The starting design is an 89-residue minibinder that rests its second helix against a largely helical surface of its target, a DUF4143 domain-containing protein from the Terrabacteria group.

Target sequence: MPYKFYFTDIGLRNARLNFRQIEENHLMEDIIFNELIARNYLVDVGVVEINELNKTNTYSKKQHEIDFVASMGNKKIYIQSCYSMPTNEKIIQEIKPLINTQDFFKKIIIVNDDIKSKIDEYGIITISIKEFLLNKDII

Starting binder: MSELERAIARARRLEDDFSRLKKGLSEKEKREYRVEMYDLLQDVVRAAGRALEESKDENDKYRVVTFTLYDGPDDEGIPFFHATLPVPN

Backbone model:
Amino acid sequence: MPYKFYFTDIGLRNARLNFRQIEENHLMEDIIFNELIARNYLVDVGVVEINELNKTNTYSKKQHEIDFVASMGNKKIYIQSCYSMPTNEKIIQEIKPLINTQDFFKKIIIVNDDIKSKIDEYGIITISIKEFLLNKDII
Amino acid sequence: MSELERAIARARRLEDDFSRLKKGLSEKEKREYRVEMYDLLQDVVRAAGRALEESKDENDKYRVVTFTLYDGPDDEGIPFFHATLPVPN
């Protein structure tokens, strides 16, 4: 469901304080979505349930989102977008749903930074958005 | 002309060049143009942010600008790039 976000009084203050960050993220997400559609993928938001130990030492199921799930036939790719290269703490938050899909489909983190692509210990690929756009072989 | 309007004009010029040029772009050419437009629109977002920082009116009004690149005439082409951005008036 595409939703045009028109600012309210509260939204206007938030946009003013964080405009660049909000709109740079939005631009990346729009471009990634449109590129996936142009490559003939079906695109959905992913949801992964994770059992987490709470403060009372009991488990609860928490839902985490994956920004894009691109599918074509039997092919499936999980994609997170993150404007800046994640810090160690933030990279754990981005990876957590990706390692909990209970499958071995390709998993990608797209960043704005102009980095050399890398693969982590979980097989998750981190690439720049420019490499994603230029190199169709990634997906 | 303001920094913001100059940034918008650069992105419009790329968009206008496509409406006049030709059909049959290769997939490689489309990918290169997506990167070029991405860079231009980052400039628009950054210039819009700076314009908001310089504004004294906390109730700034916004307009929406939309950029689309077609492979072919607009009425016959399928867009290969589309983005919508809010910018301050």

Midway along that helix, the binder's Tyr38 sits among the target's Leu27, Met28, Ile31 and Ile129, with salt bridges to either side. The end of the helix and the following loop reach target Arg16 and Phe19, while two binder strands extend the interface.

Every structure and outcome here is computed, so the effects are plausible predictions that no experiment has checked. Each variant mutates the best binder so far, called the parent sequence, and is compared with it.

## Variant 1: R31K/L41I

On the interface helix, Arg31 lies against target Leu133 and Leu134 and hydrogen-bonds to the latter's backbone, while Leu41 touches target Leu27. What do two conservative mutations, R31K/L41I, do?

Prediction: The variant underperforms badly in silico, with no reliable placement on the target. Lysine's shorter reach or isoleucine's different branching may spoil the fit.

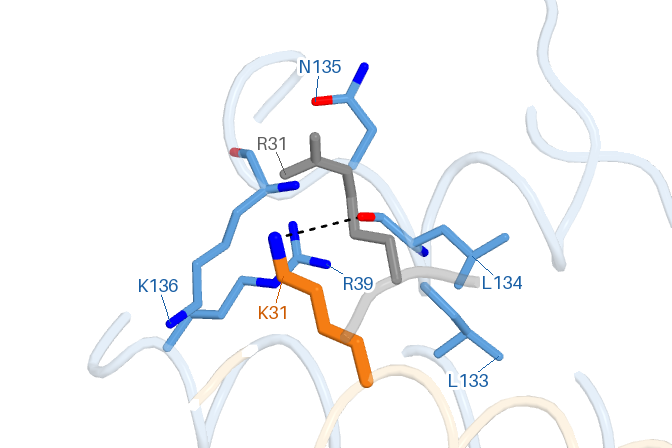
R31K near target Leu133 and Leu134, with the old side chain gray, the new one orange and target residues blue. In every panel, a dashed line is a polar contact in that particular model; only those that persist from model to model count as bonds in the text.

## Variant 2: R34E/L52F

On the same helix, Arg34 forms a salt bridge with target Glu35, and Leu52 contacts target Arg16 and Phe19. How does R34E/L52F fare?

Prediction: Binding is expected to be much weaker, and the binder's position becomes uncertain. Repulsion between the new glutamate and target Glu35 is a likely cause, though the bulkier Phe52 could contribute.

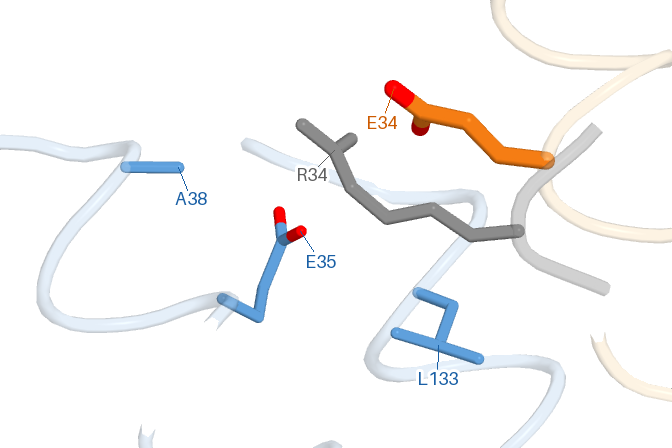
R34E overlaid on the parent's pose, beside target Glu35 and Leu133.

## Variant 3: E32Q/E58R

Helix residue Glu32 only grazes target Leu134, as loop residue Glu58 does target Arg16. What happens when E32Q/E58R replaces both acids?

Prediction: Computed binding is about the same, and the parent sequence stays. Both new side chains remain peripheral, which may be why their charge matters little. Elsewhere, the binder's Thr84 gains a backbone hydrogen bond to target Asp30.

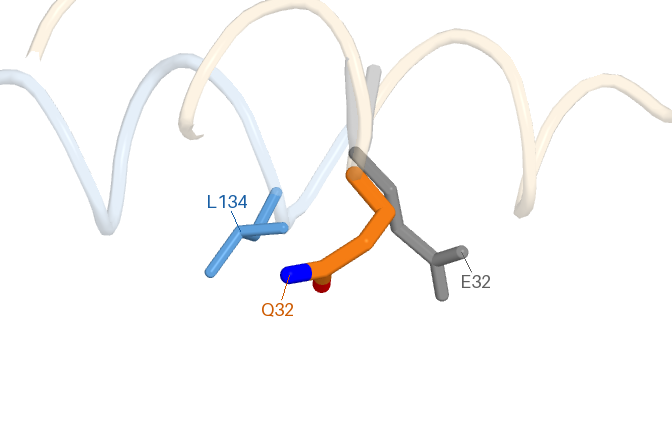
E32Q beside target Leu134.

## Variant 4: E32S/R34G

E32S/R34G shortens the binder's peripheral Glu32 and removes the Arg34 side chain, which meets target Glu35 and Leu133. What follows?

Prediction: This variant is predicted to bind far more weakly, without settling into a clear pose. Glycine cannot form the salt bridge and tends to loosen helices, making it the likelier culprit.

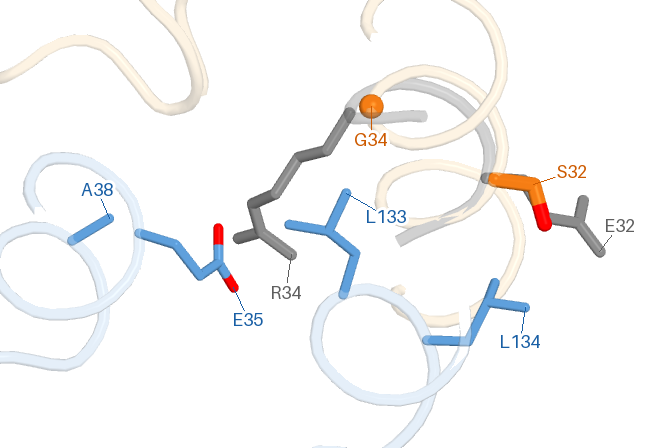
E32S/R34G with target Glu35, Leu133 and Leu134.

## Variant 5: Y62F/V64P

In the binder's first strand, Tyr62 rests on target Leu12 and Phe19, while Val64 has no lasting contact. What is the effect of Y62F/V64P?

Prediction: It outperforms the parent sequence by a wide margin in silico, and both mutations carry forward. Phe62 still touches target Phe19, and Pro64 stays off the interface, so the contacts do not explain the gain.

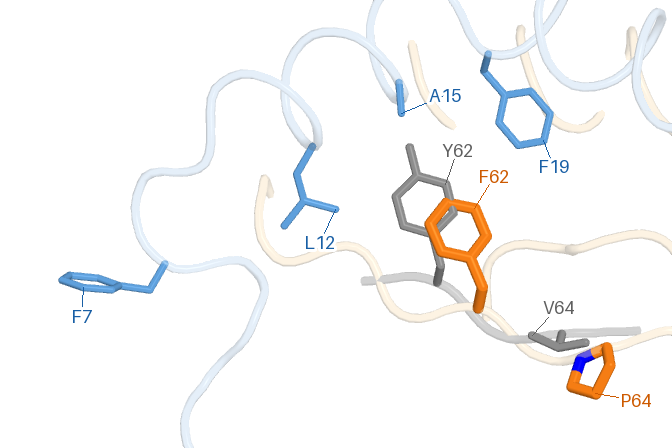
Y62F/V64P near target Leu12, Ala15 and Phe19.

## Variant 6: L41Q/R46E

The binder's Leu41 covers target Leu27. Further along the helix, Arg46 pairs with target Glu24 and hydrogen-bonds to target Tyr83, but also sits near the target's like-charged Arg20. How does L41Q/R46E compare?

Prediction: Modelled binding is far weaker, and no dependable complex emerges. Repulsion from target Glu24 may outweigh any attraction to Arg20, and polar glutamine may be a poor partner for Leu27.

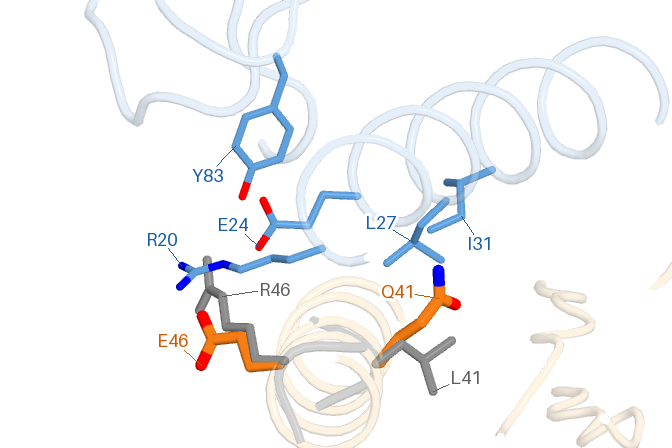
L41Q/R46E overlaid on the parent's pose, with target Arg20, Glu24, Leu27 and Tyr83.

## Variant 7: G49P/L52F

Late in the helix, Gly49 brushes target Phe19, and Leu52 meets both that ring and target Arg16. What does G49P/L52F change?

Prediction: The pair underperforms in silico. Pro49 reaches target Arg16, Phe19 and Arg20, but Phe52 loses steady contact, and the binder's Asp60 loses its salt bridge to Arg16. Proline may distort the helix, or phenylalanine may fit poorly.

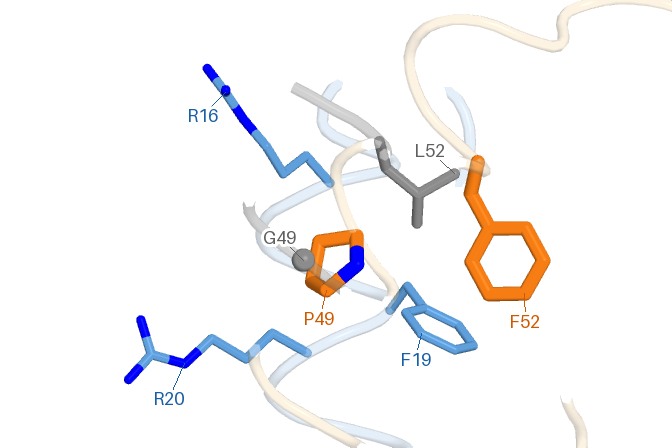
G49P/L52F beside target Arg16, Phe19 and Arg20.

## Variant 8: L41I/G49I

Binder Leu41 touches target Leu27, and binder Gly49 lies just beside target Phe19. What if both become isoleucine, in L41I/G49I?

Prediction: Much weaker binding is predicted, with the pose left unresolved. Position 49 may lack room for a large side chain, although L41I also appears in variant 1 and could account for both losses.

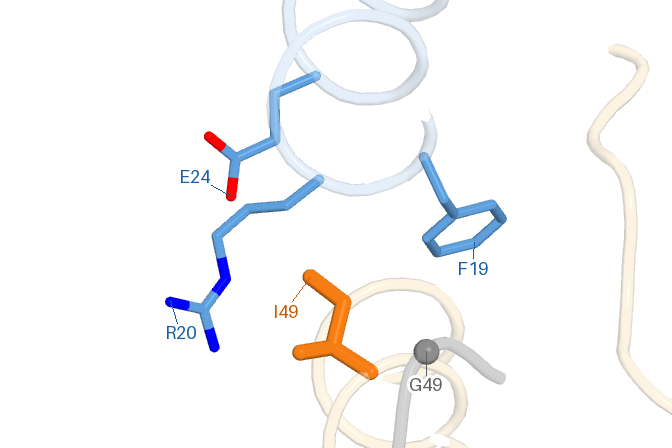
G49I near target Phe19, Arg20 and Glu24.

## Variant 9: V35E/Q42F

Helix residue Val35 nestles against target Lys130 and Leu134, while Gln42 hydrogen-bonds to target Tyr83 and Asn112. Where does V35E/Q42F lead?

Prediction: In silico it underperforms heavily and has no convincing docked position. Glutamate brings charge into a partly nonpolar contact, and phenylalanine cannot make glutamine's hydrogen bonds. Either could be responsible.

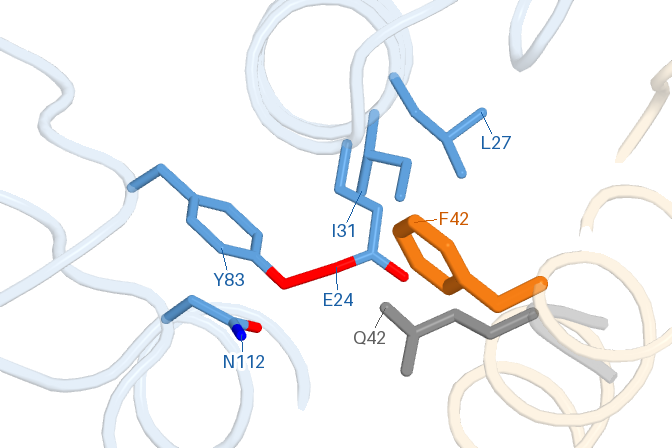
Q42F with target Leu27, Tyr83 and Asn112.

## Variant 10: Y38T/V45I

The binder's Tyr38 fills the hydrophobic patch around target Ile31 and hydrogen-bonds to target Asn112. Two turns on, Val45 touches target Glu23. What comes of Y38T/V45I?

Prediction: The binder is expected to bind far more weakly, and its placement is unreliable. Threonine is probably too short to cover the patch or reach Asn112, though its effect is not isolated.

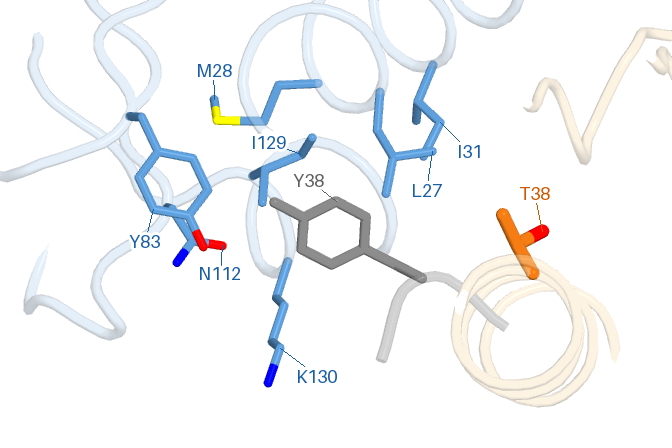
Y38T overlaid on the parent's pose, among target Leu27, Met28, Ile31, Asn112 and Ile129.

## Variant 11: V45I/D60P

Binder Val45 leans on target Glu23, and loop residue Asp60 forms a salt bridge with target Arg16. How does V45I/D60P perform?

Prediction: It is predicted to bind more tightly and becomes the parent sequence. Ile45 spreads across target Arg20, Glu23, Glu24 and Leu27. Pro60 makes no steady contact, binder Arg46 loses its bridge to Glu24, and binder Leu85 leaves Leu27. Broader packing or a stiffer loop may repay those losses. The result also points to Y38T as the main problem in variant 10.

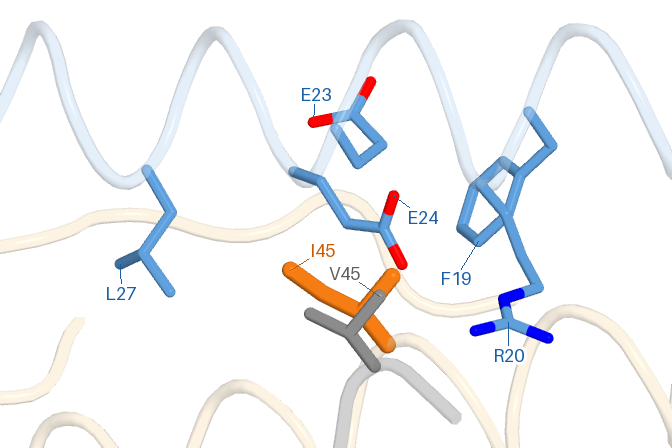
V45I among target Arg20, Glu23, Glu24 and Leu27.

## Variant 12: R34K/I45V

The binder's Arg34 bridges to target Glu35 but now sits near target Arg39, while Ile45 touches target Arg20, Glu23, Glu24 and Leu27. What does R34K/I45V, which restores the valine, do?

Prediction: This combination outperforms its parent in silico and is carried forward. Lys34 keeps the salt bridge without the close approach to Arg39, possibly easing repulsion. Val45 touches Glu23 and Glu24, and binder Arg46 regains its bridge, though binder Arg50 now lies near target Arg20. Isoleucine at 45 appears dispensable.

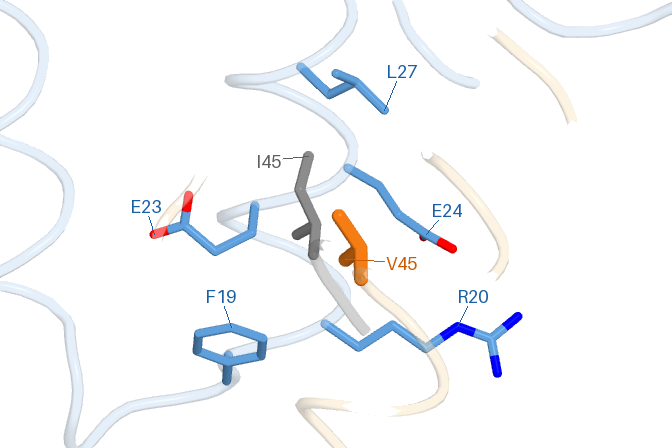
I45V among target Arg20, Glu23, Glu24 and Leu27.

## Variant 13: D39E/P86I

Helix residue Asp39 pairs with target Lys130, and Pro86, in the binder's second strand, lies against target Phe19 and Glu23. Does D39E/P86I shift the balance?

Prediction: Expected binding is essentially unchanged, so neither mutation is kept. Glu39 preserves the salt bridge, suggesting that either acid serves. Ile86 touches target Phe7 and Phe19, and binder Leu85 returns to target Leu27.

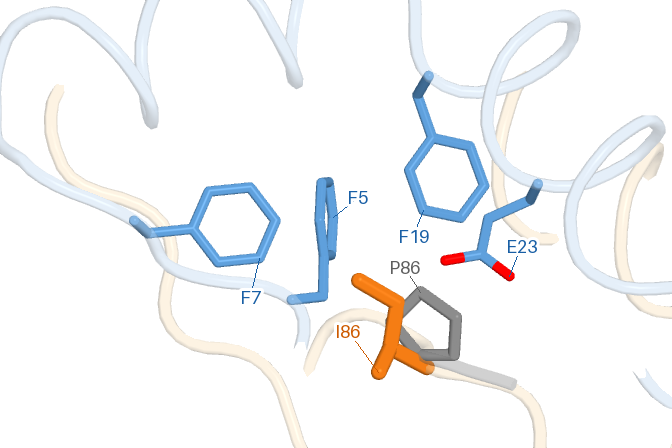
P86I near target Phe5, Phe7, Phe19 and Glu23.

## Variant 14: P86I/N89Q

P86I/N89Q again replaces the proline beside target Phe19 and Glu23, along with the binder's terminal Asn89, which has no stable contact. How does it compare?

Prediction: It draws level with the parent sequence in silico and is set aside. Ile86 now meets target Leu12, and Gln89 stays free. Binder Leu85 gains target Leu27 while binder Arg46 loses its salt bridge, changes that may offset each other.

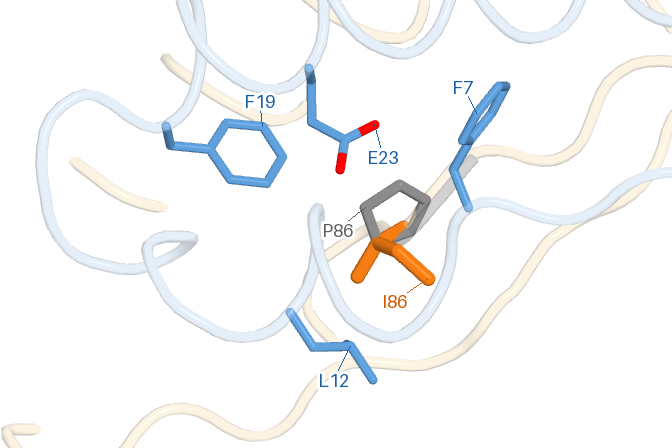
P86I with target Phe7, Leu12, Phe19 and Glu23.

## Variant 15: K23R/P86I

Lys23, in the binder's first helix, makes no regular contact, whereas Pro86 touches target Phe19 and Glu23. What about K23R/P86I?

Prediction: Modelled binding holds steady, and the parent sequence is retained. Arg23 stays off the target, and Ile86 only skims Phe19 and Glu23. Its shifting partners across three variants suggest that isoleucine finds no defined pocket here.

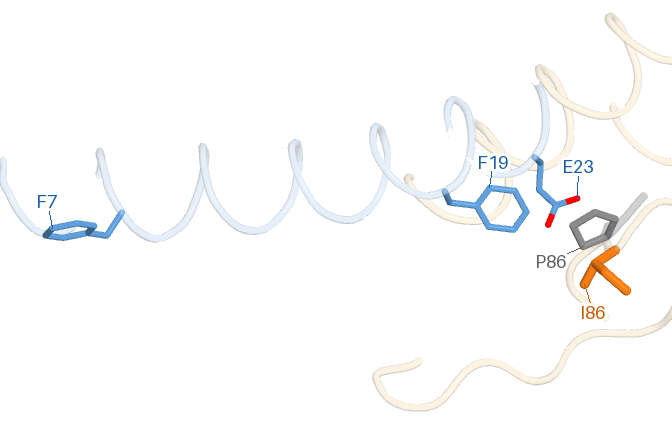
P86I beside target Phe7, Phe19 and Glu23.

## Variant 16: F62R/P64K

In the current parent sequence, Phe62 covers target Leu12, Ala15 and Phe19, and Pro64 is off the interface. What happens when F62R/P64K makes both positive?

Prediction: The two sequences perform about equally in silico, and the parent stays. Arg62 retains contact with Phe19, perhaps through its long hydrocarbon stem, while Lys64 finds no partner and binder Ile78 loses target Ala38. Variant 5's gain therefore seems not to require phenylalanine and proline specifically.

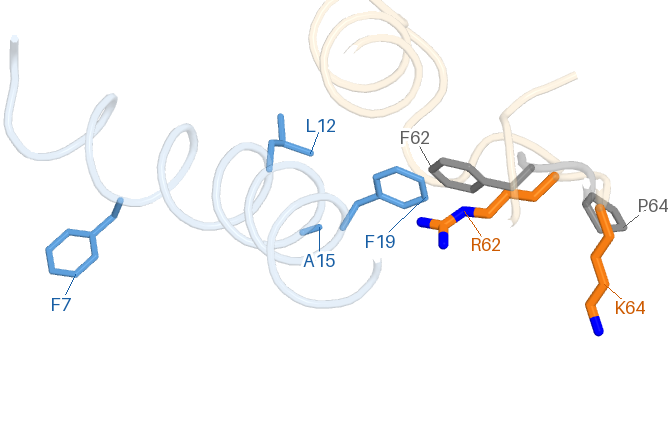
F62R/P64K near target Leu12, Ala15 and Phe19.

## Variant 17: R50K/I78P

Helix residue Arg50 sits near the target's like-charged Arg20, and loop residue Ile78 touches target Ile37 and Ala38. What does R50K/I78P bring?

Prediction: There is no clear change in computed binding, and the mutations are not adopted. Neither new residue holds a target contact, while binder His82 gains a hydrogen bond to target Asn34. That bond and reduced repulsion may balance the lost packing.

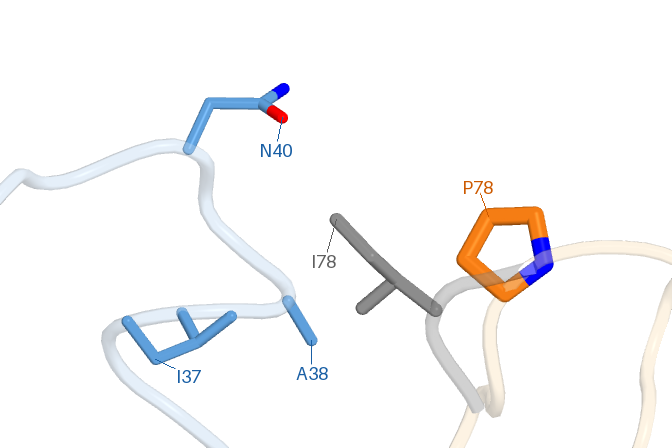
I78P beside target Ile37, Ala38 and Asn40.

## The resulting design

The best design is variant 12, which carries R34K/D60P/Y62F/V64P relative to the start. It is predicted to bind far more tightly than the starting binder, with a confidently modelled interface.

Final binder: MSELERAIARARRLEDDFSRLKKGLSEKEKREYKVEMYDLLQDVVRAAGRALEESKDENPKFRPVTFTLYDGPDDEGIPFFHATLPVPN

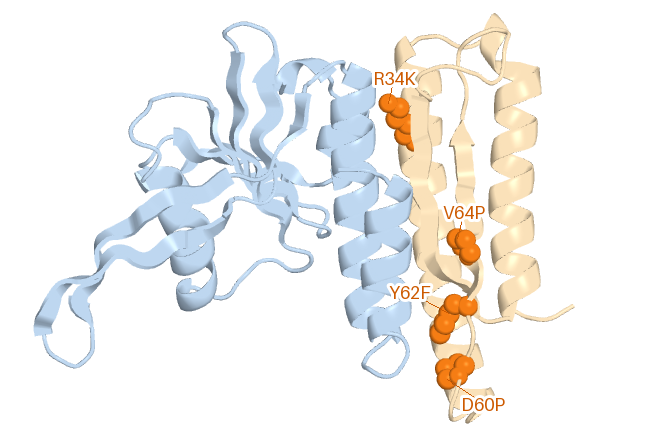
The final complex, with the target pale blue, the binder pale orange and side chains that differ from the start as orange spheres.

## What this target wants

The predictions favor a binder anchored by its second helix, although paired mutations make each position's role an inference. At the center, they favor a large aromatic, Tyr38, on the target's hydrophobic patch, flanked by nonpolar Val35 and Leu41, with Gln42 hydrogen-bonding to target Tyr83 and Asn112. Around that core, they favor a positive residue at 34 for target Glu35, either acid at 39 for target Lys130, Arg46 for target Glu24, and Arg31 reaching the backbone of target Leu134.

Near target Phe19, the preferred binder keeps a small Gly49 and an aliphatic Leu52, and replaces the original Tyr62/Val64 pair. Valine or isoleucine fits at 45, proline is accommodated at 60, and positions 58, 78 and 86 appear tolerant.

The changes to avoid are those found in variants with weaker predicted binding: acids at 34, 35 or 46, glycine at 34, a small residue at 38, phenylalanine at 42 or 52, and proline or isoleucine at 49. Even conservative swaps at 31 and 41 deserve caution.